The target is a Staphylococcal protein from Bacteroidaceae.

Target sequence: MTLYDTKMMSLLNKLKEYDNQIIMLEKELKALIDQYSDGVTLKQQITLYQLMRSDLNYKNNKKIIESKLTLLRAERDKYYTDEMVNIQRMMDYI

Starting minibinder sequence: SLREYFLAYLSGSPEGIKEFQKDLFYHIVLSLDEIQEAKDPKIKKYYEQLLANYQKMWAAIDDQEKVKKLMKETEKLREDLEKYLKSQ

The two are predicted to dock like this:
């Protein structure tokens, strides 16, 4: 296995770790919203949404989850960008 | 993901239909949040179009061919929005 292959496998494994964490947070956000979905009709959607927005527990939990998602997506993007630069620099030296 | 729930919906099972509807509600709520918070009118318009499609799919849940067509439109809108967001 080449050094390039080792570096690319490490990159892909780390991206998978980030993606798994992002998926877990997205599932948490979906679960938060799913609490309100039982028995909802199309006619009631906007009224239910307005009640959800006024629910302090919904607002606070959504903000926490979205803040974690924003940070984690930024960390993933930065990791990918930095590591691709490092790999390219390695290939240029070889 | 929305596509995985859609594929389960195509099976026609009551469970697949129910799970797809829950995912539609999830995306409806997220789209409404984005519309409310949008500062960029183009982002707002994208989410208004997505919201309309999610609501149409909910209303047409018993018509698989209509849901299939709406899903294709929705995936294109989501792709276009993603490209626009990355260009910012």
């Amino acid at each position: 296995m080449t050094l390039y292959d080792t570096k690319m496998m490490s990159l892909l494994n780390k991206l998978k770790e980030y993606d798994n964490q992002i998926i877990m947070l997205e599932k948490e956000l979906k679960a938060l919203i799913d609490q309100y979905s039982d028995g909802v009709t199309l006619k009631q959607q906007i009224t239910l949404y307005q009640l959800m927005r006024s629910d302090l527990n919904y607002k606070n939990n959504k903000k926490i989850i979205e803040s974690k998602l924003t940070l984690l997506r930024a960390e993933r993007d930065k990791y990918y960008t930095d590591e691709m630069v490092n790999i390219q620099r390695m290939m240029d030296y070889i | 993901s929305l596509r995985e729930y859609f594929l389960a919906y195509l099976s026609g099972s009551p469970e697949g239909i129910k799970e797809f509807q829950k995912d539609l509600f999830y995306h409806i709520v997220l789209s409404l949040d984005e519309i409310q918070e949008a500062k960029d009118p183009k982002i707002k318009k994208y989410y208004e179009q997505l919201l309309a499609n999610y609501q149409k799919m909910w209303a047409a849940i018993d018509d698989q061919e209509k849901v299939k067509k709406l899903m294709k439109e929705t995936e294109k809108l989501r792709e276009d929005l993603e490209k626009y967001l990355k260009s910012q």

All structures and binding effects described here are computed predictions, and none has been measured.

Q: In the binder's second helix, V29 rests against target I33, Y49 and M52. How does V29→G fare?

A: It is strongly disfavored by the calculation, and the binder has no reliable placement on the target. Glycine probably leaves a gap against these hydrophobic side chains, and it also tends to weaken helices. The starting design remains the current lead.

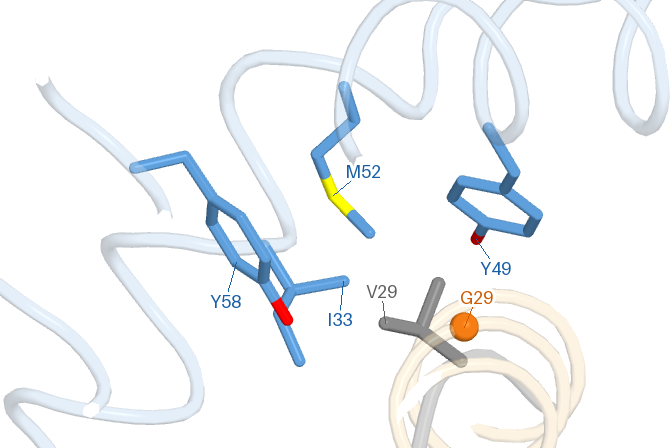
V29→G near target I33, Y49 and M52, with the old side chain in gray, the new one in orange and target residues in blue. Each close-up shows one of several predicted models, with close polar atoms joined by dashes; a bond that most other predictions lack is treated as absent in the text.

Q: Binder K22, earlier in that helix, lies against target D34. What happens with K22→H?

A: The mutant ranks worse and is dropped. Histidine touches target S37 and hydrogen-bonds to D38, but leaves D34. A flexible, positive lysine may suit this acidic area better than a mostly neutral ring, even one that makes a hydrogen bond.

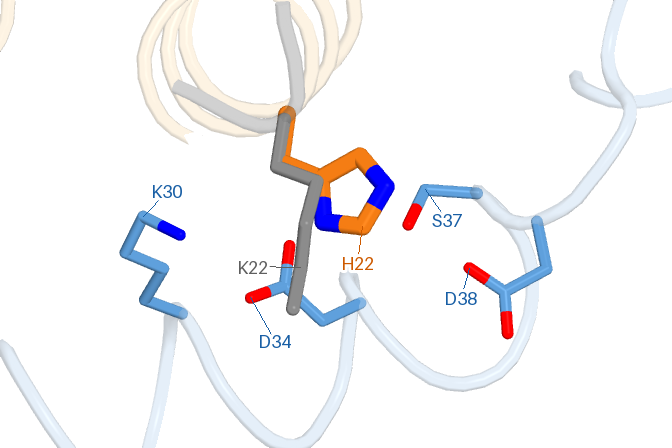
K22→H with target K30, D34, S37 and D38.

Q: Binder L30, also in the second helix, contacts target I33. What does L30→E do?

A: It comes out far behind in the prediction, with no dependable binding arrangement. The likely cost is a negative charge placed against a hydrophobic side chain that cannot compensate for lost water. Leucine stays.

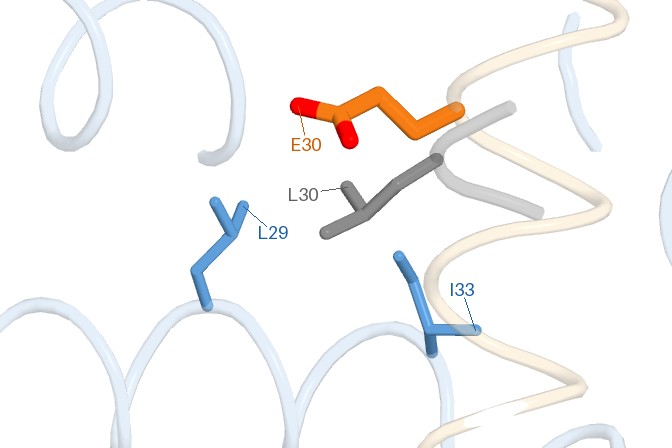
L30→E beside target L29 and I33.

Q: How does K22→W compare, again replacing the binder lysine that touches target D34?

A: This mutant ranks far worse, and its position on the target is uncertain. Like histidine, tryptophan gives up lysine's charge and flexibility, and its greater bulk may add crowding. K22 is retained.

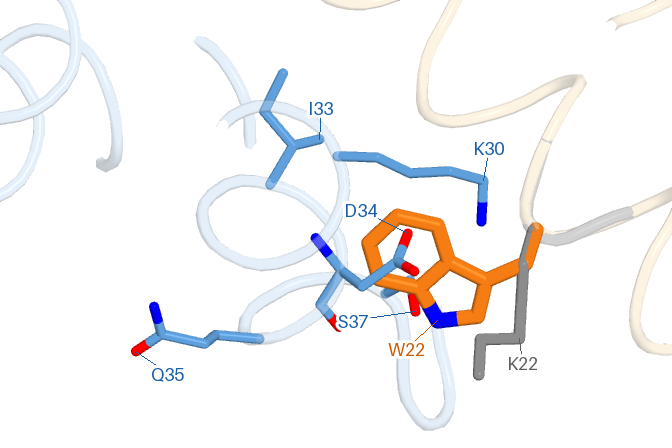
K22→W laid onto the earlier design's pose, with target K30, I33, D34 and S37.

Q: In the binder's third helix, Q55 hydrogen-bonds to target Q45. What is the effect of Q55→D?

A: The calculation strongly disfavors it and settles on no trustworthy complex. Aspartate is shorter, charged and unable to donate a hydrogen bond, so it may be a poor replacement for the amide. The current lead is unchanged.

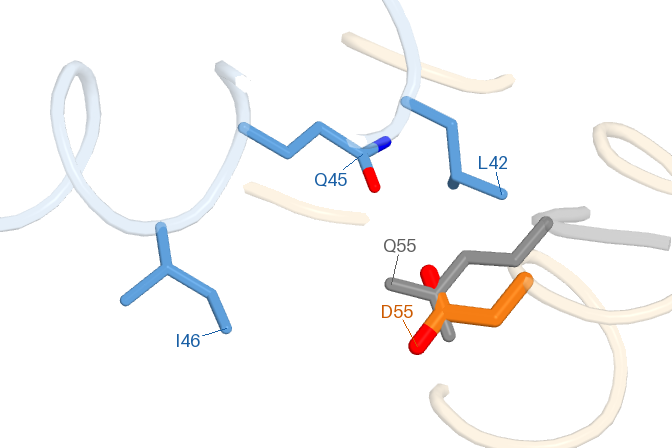
Q55→D with target L42, Q45 and I46.

Q: Binder Q36, in the second helix, lies against target R53. How does Q36→L rank?

A: It ranks better and becomes the current lead. Leucine keeps the contact with target R53 and adds Y49, plausibly because a nonpolar side chain suits both the aromatic ring and arginine's carbon stem.

The gain comes despite changes nearby. Binder L30 loses contact with target I33. Binder D33 loses its hydrogen bond to target Y58 and its close packing against K62, although that salt bridge survives, and it now sits near the similarly charged target E66.

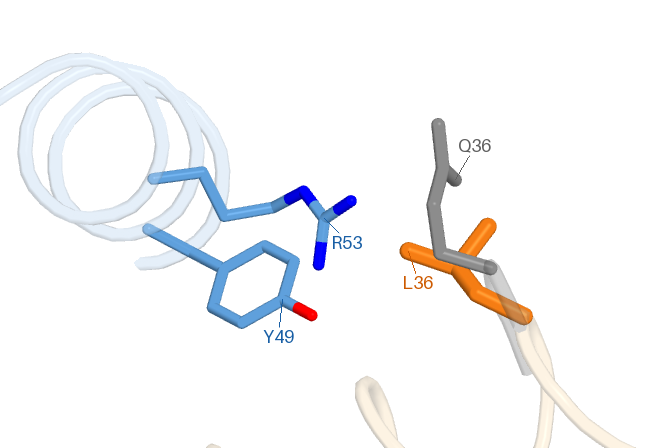
Q36→L against target Y49 and R53.

Q: Binder D33, in the second helix, touches target Y49, hydrogen-bonds to it through both backbone and side chain, and forms salt bridges with R53 and K62. Target E66 is close by. What follows from D33→S?

A: The mutant falls far behind in the prediction and cannot be placed with confidence. Serine removes any repulsion from target E66, but the lost salt bridges probably matter much more. The current lead keeps D33.

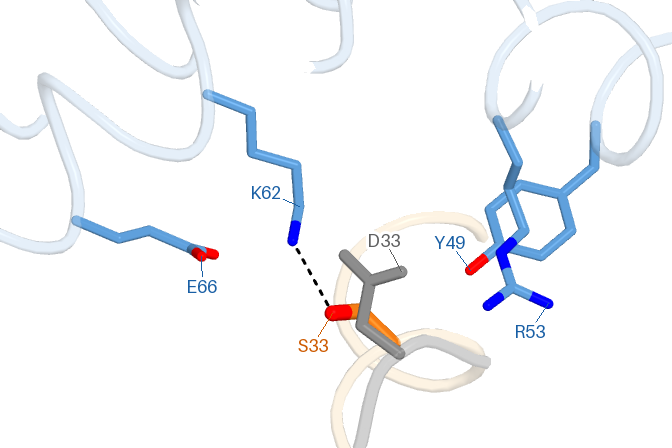
D33→S among target Y49, R53, K62 and E66.

Q: Binder Y26, in the second helix, contacts target L29, K30 and I33. Binder L36 meets target Y49 and R53, and A59, in the third helix, grazes target L42. How do Y26→W, L36→Q and A59→I fare together?

A: They rank far worse, without a reliable modelled complex, and are discarded. Restoring glutamine undoes the earlier gain, but the starting design accommodated it, so the larger residues at 26 or 59 may be involved. Their effects cannot be separated.

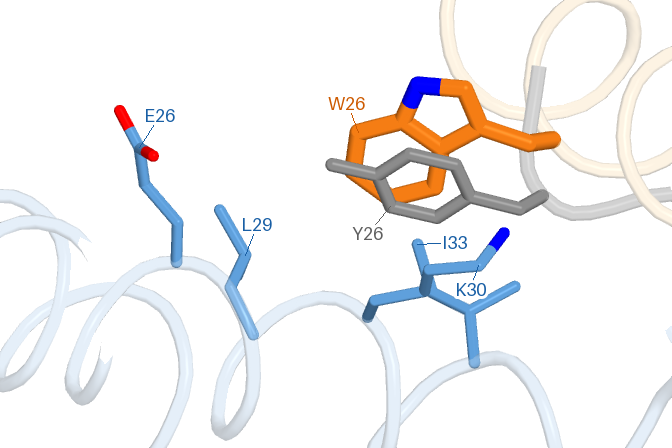
Y26→W with target E26, L29, K30 and I33.

Q: In the current lead, binder D23 touches target K30 and forms a salt bridge with it. Binder E34, also in the second helix, and M71, in the fourth, have no lasting contact with the target. What do D23→Y, E34→K and M71→V do in combination?

A: The calculation favors this mutant, and all three substitutions pass into the current lead. Binder Y23 only brushes target K30, while K34 and V71 still make no consistent contact. Binder Y5 also loses target K30, and binder V29 loses target M52. The contacts do not explain the gain, and no single substitution can be credited.

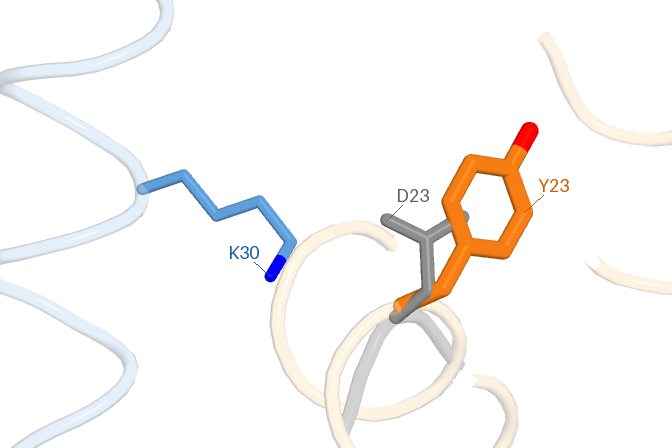
D23→Y beside target K30.

Q: Binder D33 now hydrogen-bonds to target Y49 and pairs with K62, while Q55 and W58 in the third helix both rest on target L42. What is the result of D33→V, Q55→M and W58→A?

A: The combination is heavily disfavored by the calculation, which leaves the binding arrangement unresolved. A charge, an amide and a large aromatic surface disappear at once, and any of these losses could contribute. None of the substitutions is kept.

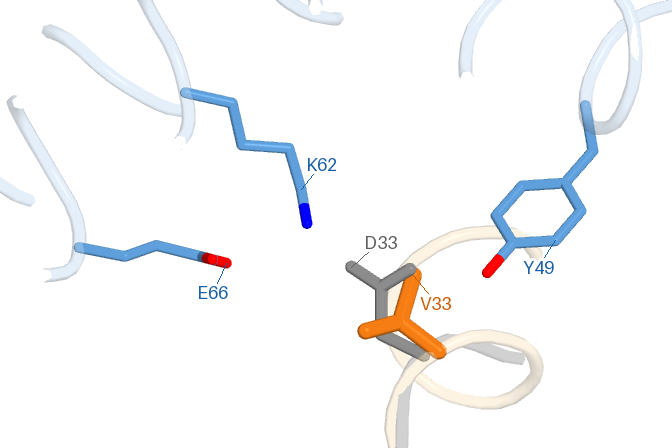
D33→V laid onto the earlier design's pose, with target Y49, K62 and E66.

Q: What about D33→N alone, at the binder position that engages target Y49 and K62?

A: It too ranks far worse, with no credible placement, so D33 stays. Asparagine has nearly the same size and can still hydrogen-bond, but is neutral. Together with the serine result, this suggests that the negative charge is what the site needs.

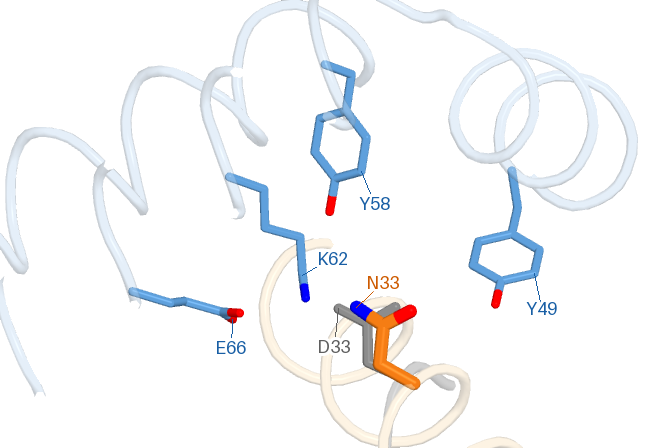
D33→N with target Y49, Y58, K62 and E66.

Q: Along the binder's second helix, L32 contacts target I46 and Y49, D33 engages Y49 and K62, and L36 touches Y49 and R53. How does a mutant with L32→F, D33→N and L36→Y perform?

A: It comes out far behind in the prediction, yields no dependable complex and is set aside. D33→N has that effect on its own, so the result shows only that the two aromatic substitutions do not rescue it.

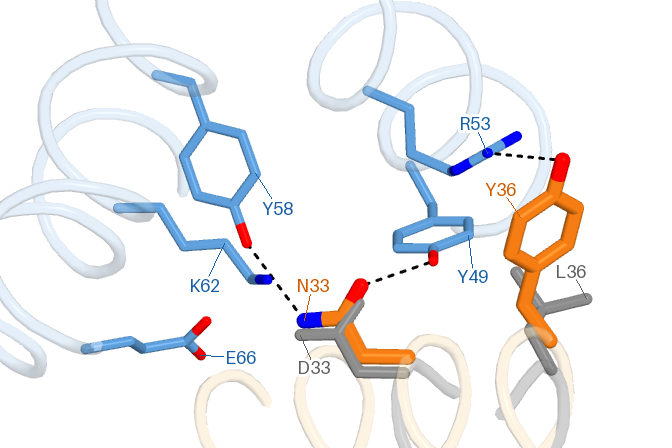
D33→N and L36→Y with target Y49, R53, Y58, K62 and E66.

Q: Binder Q55 lies against target L42 in the current lead. What does Q55→K bring?

A: The mutant ranks far worse, and where it would sit is unclear. Since aspartate also fares badly, a charge of either sign may be unwelcome beside target L42, or glutamine's particular shape and hydrogen bonding may be needed. Q55 remains.

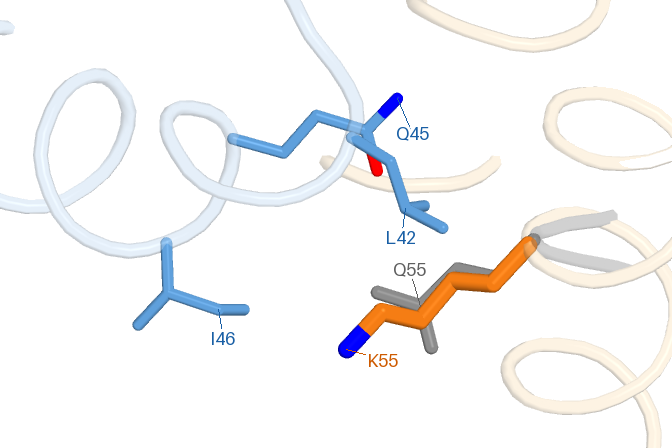
Q55→K laid onto the earlier design's pose, with target L42, Q45 and I46.

Q: Binder L32 meets target I46 and Y49, Q55 rests on target L42, and A59 just reaches that same leucine. How do L32→I, Q55→L and A59→L fare?

A: The calculation strongly disfavors the set and finds no reliable fit, leaving the current lead in place. Every mutant that replaces Q55 ranks far worse, which points toward that position, but altered packing at 32 or crowding at 59 could also be responsible.

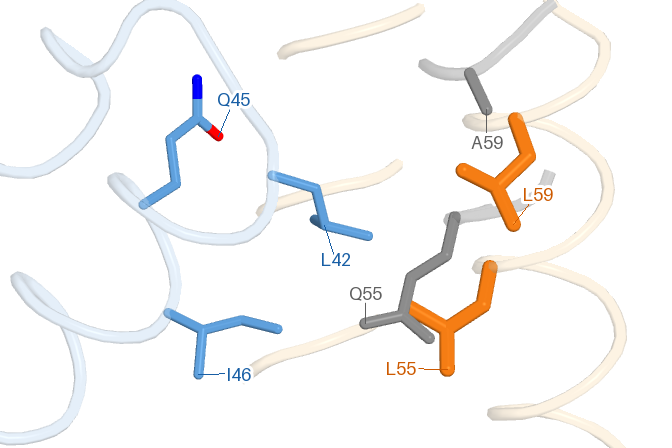
Q55→L and A59→L near target L42, Q45 and I46.

Q: Binder I28, in the second helix, makes only slight contact with target Q45. What happens with I28→V?

A: This mutant comes out ahead in the prediction and becomes the current lead. Valine itself still only skims target Q45, but binder F25 now touches that residue and binder Q55 regains its hydrogen bond to it. Binder Y5 returns to target K30, while F25 loses target Y36. The smaller side chain may let its neighbors settle more closely around target Q45.

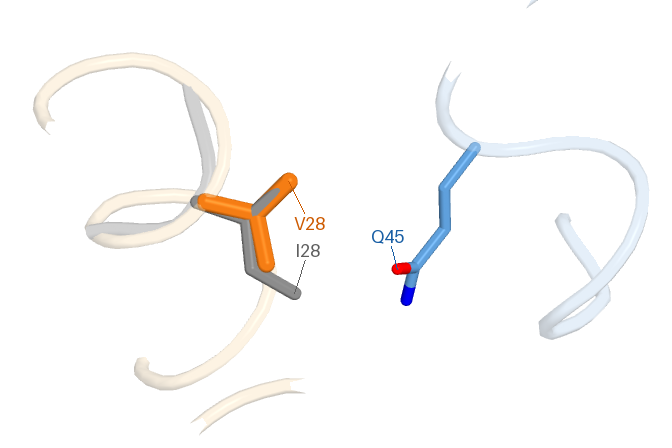
I28→V beside target Q45.

Q: Binder F25, in the second helix, lies among target I33, S37, Q45, L48 and M52. How does F25→W compare?

A: It ranks worse and is not adopted. Tryptophan keeps those contacts, adds target V40 and Y49, and hydrogen-bonds to the backbone of target I33. Binder V28 and V29 gain packing against target Q45 and M52, respectively, but binder L36 loses target R53. The larger ring may shift the helix unfavorably, although the contacts alone do not clearly explain the decline.

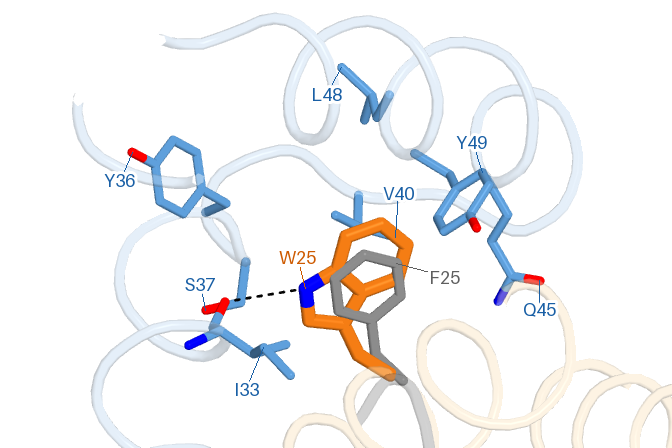
F25→W among target I33, S37, V40, Q45, L48 and Y49.

The best design overall carries D23→Y, I28→V, E34→K, Q36→L and M71→V. It ranks far better than the starting design, and its interface is predicted with confidence.

Final sequence: SLREYFLAYLSGSPEGIKEFQKYLFYHVVLSLDKILEAKDPKIKKYYEQLLANYQKMWAAIDDQEKVKKLVKETEKLREDLEKYLKSQ

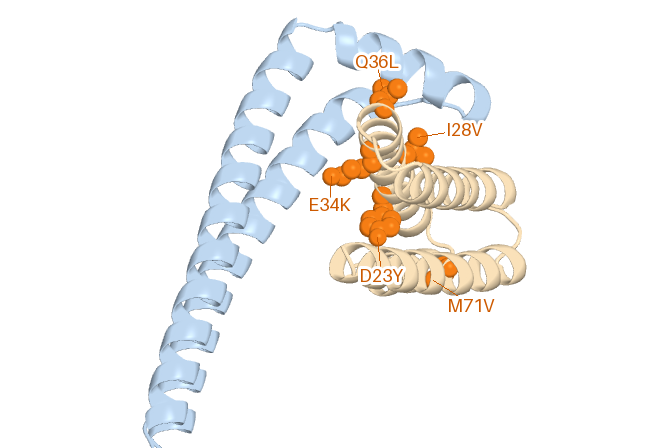
The whole final complex, with the target in pale blue, the binder in pale orange and side chains that differ from the start as orange spheres.

The predictions favor a binder whose second helix presents a mostly hydrophobic face to the target's helices. Binder F25, Y26, V29 and L32 together cover target L29, I33, I46, L48, Y49 and M52. Phenylalanine is preferred to tryptophan at 25, valine to glycine at 29, and valine to isoleucine at 28. At 36, leucine suits target Y49 and R53 better than glutamine does. Binder Y5 against target K30 and W58 against target V40 and L42 extend the interface, though neither is tested alone.

Around this face, the calculation favors specific polar residues: aspartate at binder position 33 for target Y49 and K62, neutral glutamine at 55 for target L42 and Q45, and lysine at 22 beside target D34. It argues against neutralizing 33, placing a charge at 55, putting glutamate at 30, or introducing a ring at 22. Extra contacts or hydrogen bonds are not enough to improve predicted binding, as the histidine at 22 and the tryptophan at 25 both show.